Student: The target is the iron donor protein CyaY from Porticoccus: MTEIGFTQLADELMLSVEDAIEGSGLDIDYESTGGVLTLTIEAENSKVIVSRQRAMSQVWLAARSGGFYLDHHDQNWRCTTTGETFEALLNRVCREQGAGEQEVFERSNG

The starting binder is a nanobody, numbered sequentially along its chain: QVQLQESGGGLVQAGGSLRLSCAASGSLDNLLAMGWYRQAPGKEREFVAGILDDGRLMYADSVKGRFTISRDNDTVYLQMNSLKPEDTAVYYCAARLLEDDDDGDSTEYWGQGTQVTVSS

Backbone model:
Amino acid sequence: MTEIGFTQLADELMLSVEDAIEGSGLDIDYESTGGVLTLTIEAENSKVIVSRQRAMSQVWLAARSGGFYLDHHDQNWRCTTTGETFEALLNRVCREQGAGEQEVFERSNG
Amino acid sequence: QVQLQESGGGLVQAGGSLRLSCAASGSLDNLLAMGWYRQAPGKEREFVAGILDDGRLMYADSVKGRFTISRDNDTVYLQMNSLKPEDTAVYYCAARLLEDDDDGDSTEYWGQGTQVTVSS
């Protein structure tokens, strides 16, 4: 019975990305159209795409280094192949694609 | 509804090359990405290469510099050079499309796979 909870959790995750970008001061634009969240990292005009797949209860993230699938487990979204949390994965791919040293998601002390 | 058909797999000696093709039939109007994944026996499926609908390329680190993905209309190709025994796997084509139902979900469609075997 994860489908009801999945949509809410995935939507909350995608909204949290928008909030984190706004709070970070990074030069990253975002657009949410048709349920797909597209980040544009202005320094390199590179993109990161986030979408959800309700049938599989997964979030998908596309970046220069790959297509990644995330499952929700133990109150975290984790990449099925790397074990990274969604936040760690997003920070990594954004840094690799020109976002600079500051992370989108700050971990502690807020 | 999209159907994907892979071709081009086979047996090749290490250092050789193969070119995989994936032909899509059906509508690709809402395509987000097409690409290739692979699965060796006893291992999890892993990403190989992809191409976004706007042409941006994606490569796993393990194949970067050796494999090249390209797209011509409804067909995606994977040129595999300098093949290693570690590349032995079933290679699957995948396409991810947005669903028409306004829920904002995407669906991933898969081919049946093509075997690539690289002998030492």

Where does it sit?

Tutor: Mainly on the target's strands, around Val36, Ile49, Trp60 and Tyr69, with basic Lys47, Arg52 and Arg54 also in the site. Structures and binding effects here are model predictions, so experiments might show otherwise.

Student: Binder Tyr59 makes a backbone hydrogen bond with target Arg64. Does Y59F tend to improve or spoil binding?

Tutor: It improves predicted binding, making this mutant the incumbent, the design that further replacements build on. The bond persists without the hydroxyl, so contacts don't explain the gain.

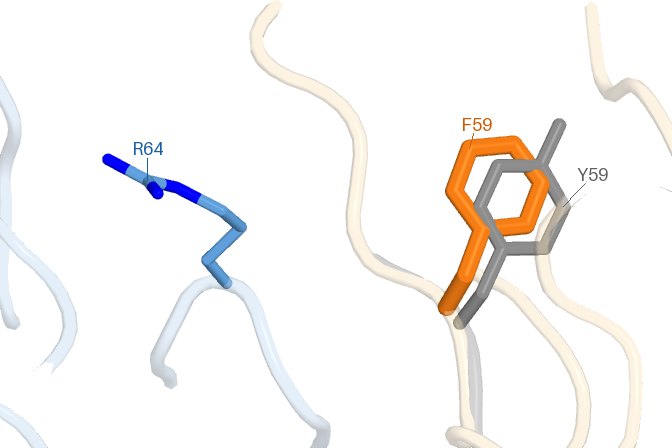
Y59F beside target Arg64, with the old side chain gray, the new orange and target residues blue. Only one of the repeated predictions is pictured each time, with dashes for its possible hydrogen bonds; the text goes by what most predictions agree on, which may be fewer bonds.

Student: Binder Leu57 grazes target Arg64. Say we engineer in L57T. Gain, loss, or no real change?

Tutor: A large predicted loss. Threonine makes no lasting contact; its branching near the backbone may disturb the CDR2 loop.

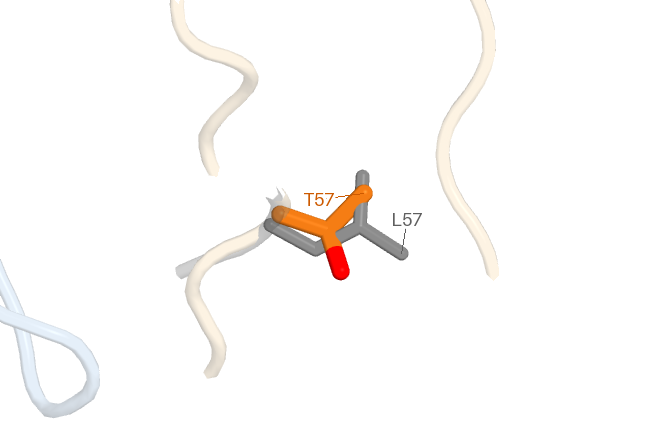
L57T, with no target residue close enough to draw.

Student: Binder Arg56 hydrogen-bonds to target Asn45's backbone and rests against target Lys47. Leu57 and Phe59 meet target Arg64, while Asp102 has no steady partner. Does R56N/L57T/F59Y/D102E lose affinity?

Tutor: Yes, predicted affinity falls sharply. Positions 56 and 59 lose their bonds, and packing on target Trp60 and Tyr69 thins. L57T alone might account for the fall.

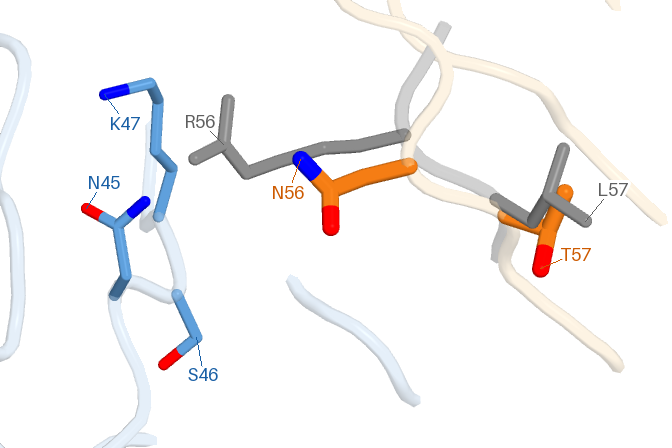
R56N and L57T near target Asn45, Ser46 and Lys47.

Student: Binder Asp54 and Arg56 adjoin target Lys47, Gly104 skims target Gly35, and Ser106 bonds to target Ser51 and Arg52. Does D54Y/R56L/G104T/S106A improve or spoil binding?

Tutor: It badly spoils predicted binding. Leu56 reaches target Ala63 and Thr104 bonds to target Gly35, but Tyr54 finds no partner and Ala106 keeps only its backbone bond. Lost hydrogen bonds may contribute.

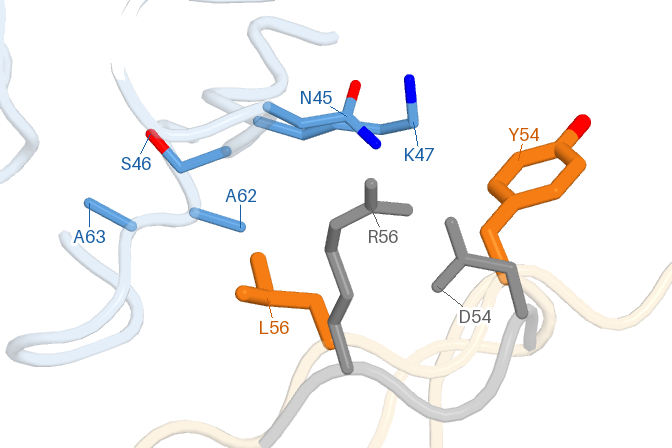
R56L and D54Y near target Lys47 and Ala63.

Student: Binder Gly104 brushes target Gly34, Gly35 and Arg52. With G104A, gain, loss, or no real change?

Tutor: No real change is predicted, so the incumbent stays. Alanine keeps those light contacts, suggesting room for a methyl group.

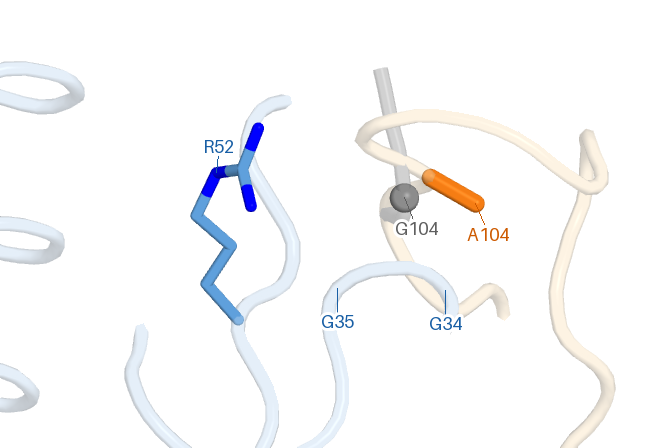
G104A beside target Gly34, Gly35 and Arg52.

Student: Binder Phe59, Arg96, Ser106 and Glu108 bond to target Arg64, Gln53, Ser51 and Tyr69, respectively. Does F59S/R96M/S106G/E108I lose affinity?

Tutor: Yes, the predicted loss is large. Met96 and Ile108 lie against target Trp60, but their nonpolar side chains cannot replace the old hydrogen bonds, and Ser59 loses its backbone bond. Any of these could matter.

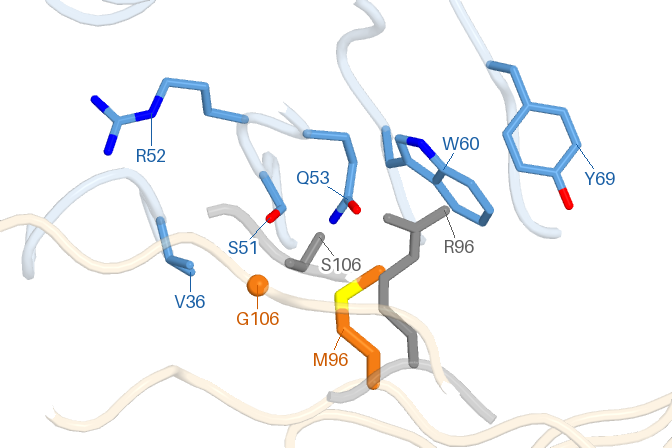
S106G and R96M near target Ser51, Gln53 and Trp60.

Student: Binder Arg56 contacts target Lys47, Leu98 covers target Val36, and Gly104 and Ser106 meet target Arg52. Does R56H/L98Y/G104W/S106H help or hurt?

Tutor: It greatly hurts predicted binding. No reliable pose emerges, so crowding by the new rings is only a guess.

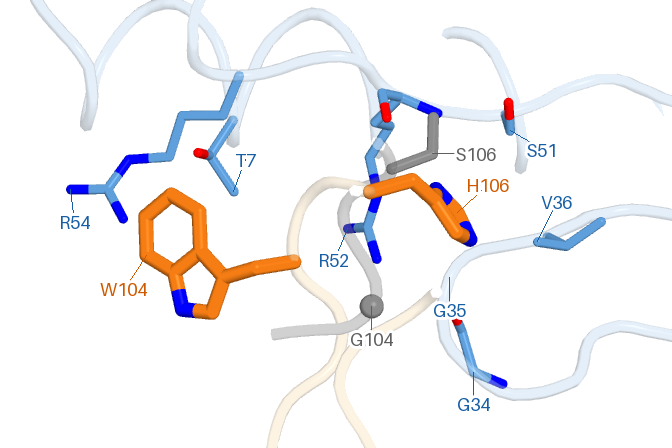
S106H and G104W near target Gly35, Ser51 and Arg52.

Student: Binder Leu32 touches target Val36, Asp53 has no steady partner, and Arg56 and Phe59 bond to target Asn45 and Arg64. Say we introduce L32I/D53S/R56N/F59Y. Gain, loss, or neither?

Tutor: A large predicted loss. Ile32 and Tyr59 preserve their contacts, but Asn56 drops its bond and scarcely reaches target Lys47. That shortening, plus undoing Y59F, may be responsible.

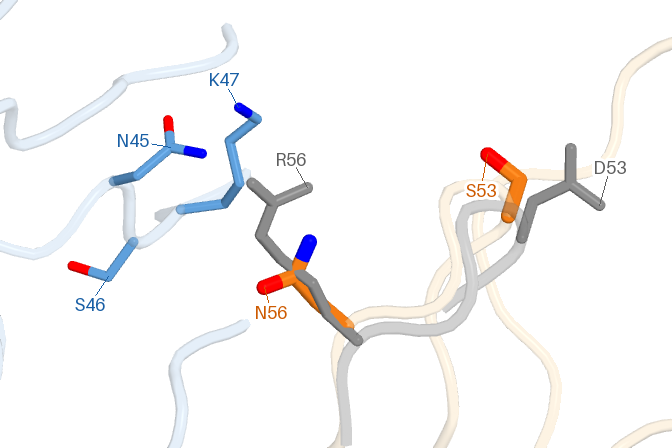
R56N and D53S near target Asn45, Ser46 and Lys47.

Student: Binder Asp105 forms salt bridges with target Arg52 and Arg54. Phe59 bonds to target Arg64, Gly104 skims target Gly35, and Asp101 lacks steady contact. Does F59Q/D101W/G104L/D105Q lose affinity?

Tutor: Yes, predicted affinity drops steeply, with no dependable pose. Removing negative charge beside the target's arginines is one plausible cause.

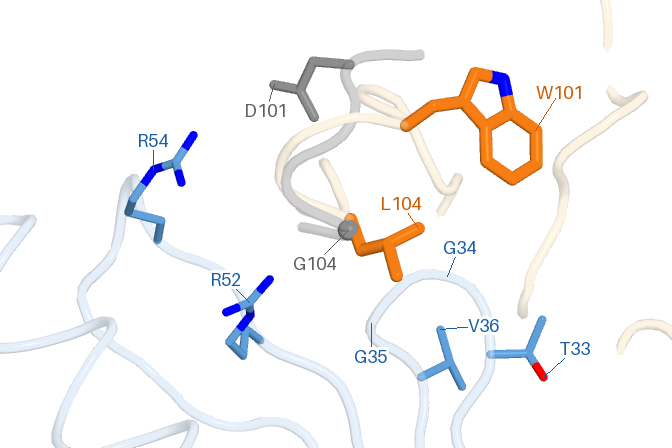
G104L and D101W laid onto the incumbent's pose, near target Gly35, Arg52 and Arg54.

Student: Binder Met58 lies along target Ala62, Ala63 and Arg64. Does M58I improve or spoil binding?

Tutor: It severely spoils predicted binding and leaves the pose uncertain. Flexible methionine probably fits where branched isoleucine cannot, although both are hydrophobic.

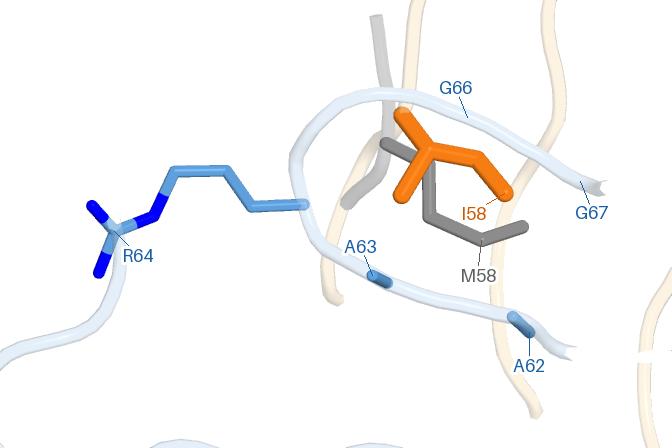
M58I beside target Ala62, Ala63 and Arg64.

Student: Binder Arg96 bonds to target Gln53 and leans on target Trp60. With R96Y, gain, loss, or no real change?

Tutor: A large predicted loss. Tyrosine still meets target Trp60 but bonds to target Tyr69 instead, while binder Ala33 loses its packing. The hydroxyl may impose an awkward fit.

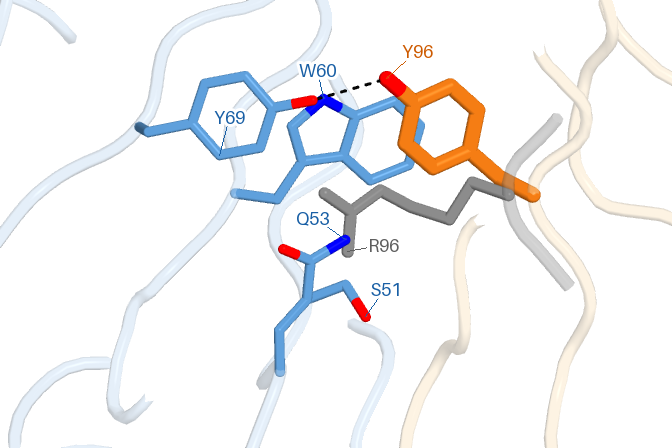
R96Y among target Gln53, Trp60 and Tyr69.

Student: Binder Leu32 rests on target Val36, and Leu57 grazes target Arg64. Does L32F/L57Q lose affinity?

Tutor: Yes, predicted affinity is far lower, with no trustworthy pose. Either extra bulk at 32 or losing Leu57 again could be responsible.

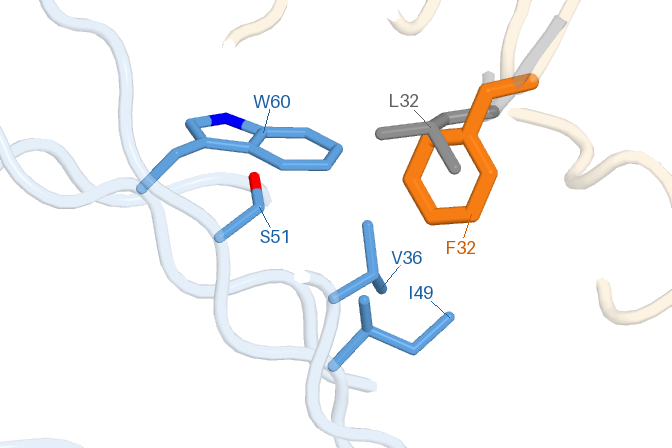
L32F near target Val36, Ile49 and Trp60.

Student: Binder Arg56 bonds to target Asn45 but sits beside the like charge of target Lys47. Ser106 bonds to target Ser51 and Arg52. Does R56Q/S106G improve or spoil binding?

Tutor: It improves predicted binding and becomes the incumbent. Gln56 nestles against target Ser46 and Lys47, bonding to the latter's backbone, while Gly106 holds both of serine's partners through its backbone. Glutamine may relieve repulsion while retaining reach that asparagine lacks, though neither replacement is tested alone.

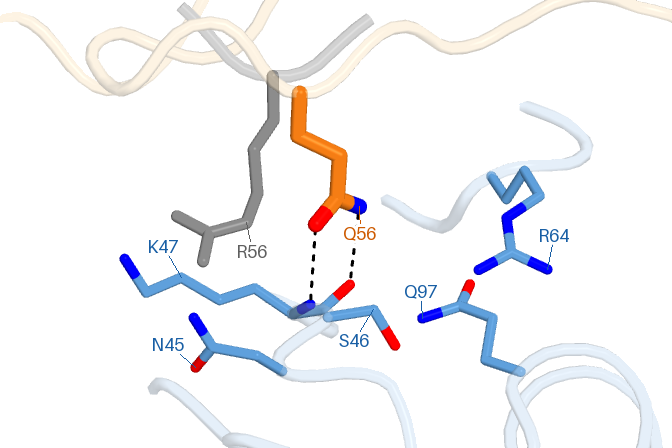
R56Q beside target Asn45, Ser46 and Lys47.

Student: Binder Leu52 contacts target Ile49. Say we introduce L52F. Gain, loss, or neither?

Tutor: No real change is predicted, so leucine stays. The ring also reaches target Lys47 and Ala62, apparently without net benefit.

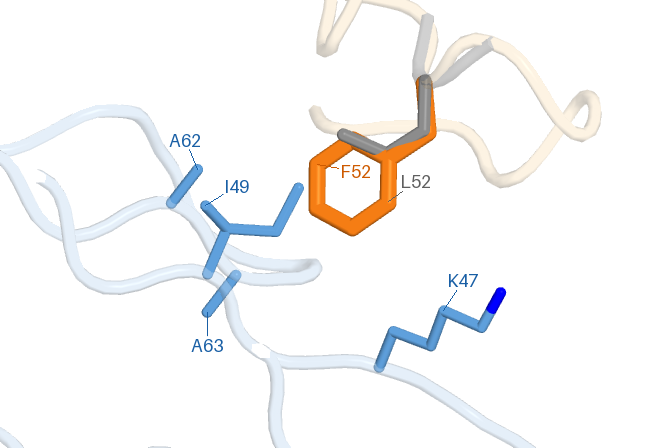
L52F near target Lys47, Ile49 and Ala62.

Student: Binder Asp54 now forms a salt bridge with target Lys47, Arg96 meets target Gln53 and Trp60, and Met34 and Thr107 lack steady contacts. Does M34R/D54S/R96F/T107E lose affinity?

Tutor: No, it gains predicted affinity and becomes the incumbent. Phe96 sits against target Trp60 and Tyr69, and binder Glu108 gains a bond to target Gln53, which Glu107 just brushes. Ser54 gives up the salt bridge, and Arg34 has no steady partner. Aromatic packing without a hydroxyl may help, but no single replacement can take the credit.

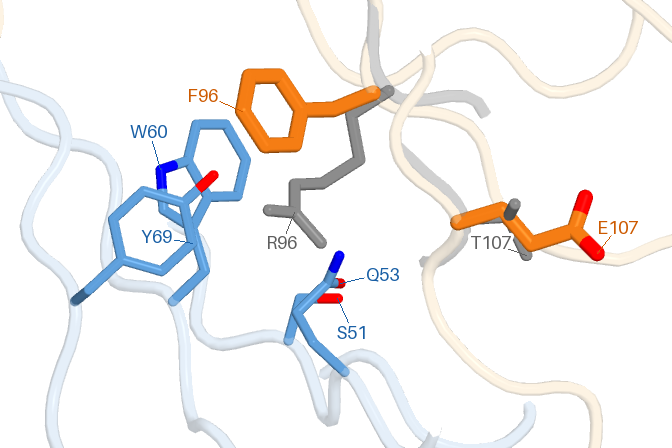
R96F and T107E near target Gln53, Trp60 and Tyr69.

Student: Binder Leu32 touches target Val36, Phe59 bonds to target Arg64, Phe96 meets both target rings, and Asp103 pairs with target Arg52. Does L32E/F59Y/F96Y/D103E help or hurt?

Tutor: It greatly hurts predicted binding. Glu32 loses close packing, Glu103 loses the salt bridge, and Tyr96 again bonds to target Tyr69. Charge at a hydrophobic contact and the added hydroxyls are plausible costs.

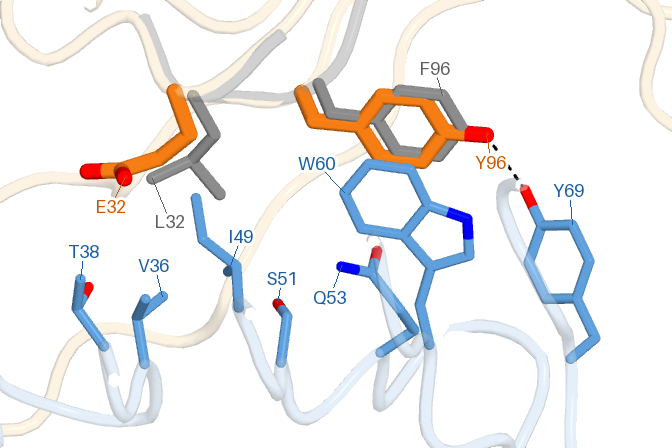
F96Y and L32E near target Val36, Trp60 and Tyr69.

Student: Binder Leu52 covers target Lys47 and Ile49, and Leu98 covers target Thr33 and Val36, with Phe59 and Phe96 placed as before. With L52W/F59S/F96Y/L98M, gain, loss, or no real change?

Tutor: A large predicted loss. The pose is too uncertain to explain it, though Ser59 and Tyr96 both recur from unfavorable mutants.

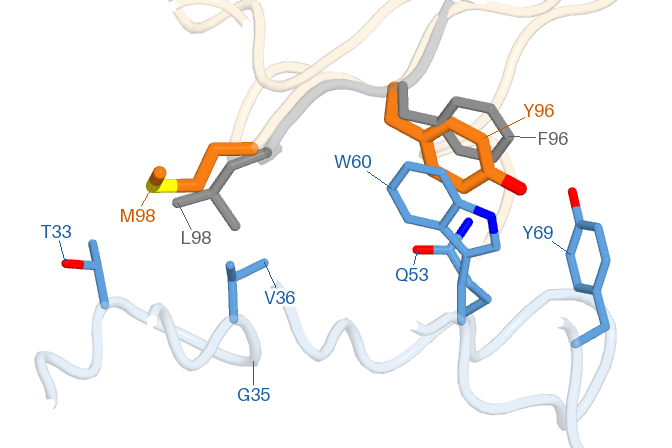
F96Y and L98M laid onto the incumbent's pose, near target Val36, Trp60 and Tyr69.

Student: Which design comes out best overall?

Tutor: The one carrying M34R/D54S/R56Q/Y59F/R96F/S106G/T107E, predicted to bind far better than the start, with a confidently modelled interface: QVQLQESGGGLVQAGGSLRLSCAASGSLDNLLARGWYRQAPGKEREFVAGILDSGQLMFADSVKGRFTISRDNDTVYLQMNSLKPEDTAVYYCAAFLLEDDDDGDGEEYWGQGTQVTVSS

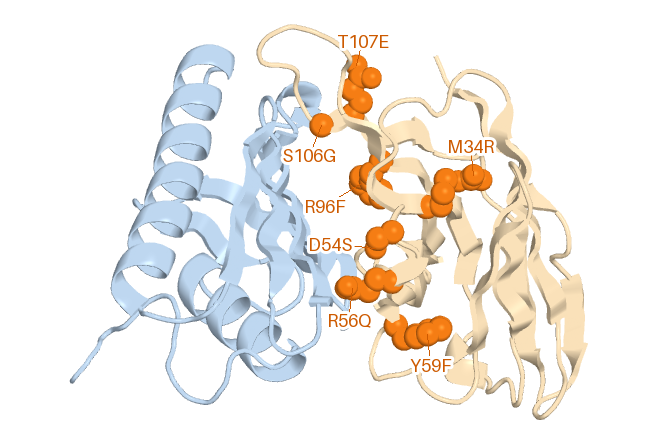
The final complex, with the target pale blue, the binder pale orange and changed side chains as orange spheres.

Student: What does this target want from a binder?

Tutor: The predictions favor a hydrophobic center: binder Phe96 and Tyr37 at target Trp60 and Tyr69, Phe47 over target Gly66 and Gly67, leucines 32 and 98 on target Val36, and leucine or phenylalanine at 52 on target Ile49. In CDR2 they favor neutral Gln56 beside target Lys47, then Leu57, flexible Met58 and Phe59. In CDR3 they favor aspartates 103 and 105 facing the target's arginines, small residues at 104 and 106 for backbone bonding, and Glu108 bonding to target Gln53 and Tyr69.

They disfavor threonine at 57, isoleucine at 58 and tyrosine at 96. On weaker evidence from combined replacements, they also discourage asparagine at 56, bulk at 104, and a charge or ring at 32.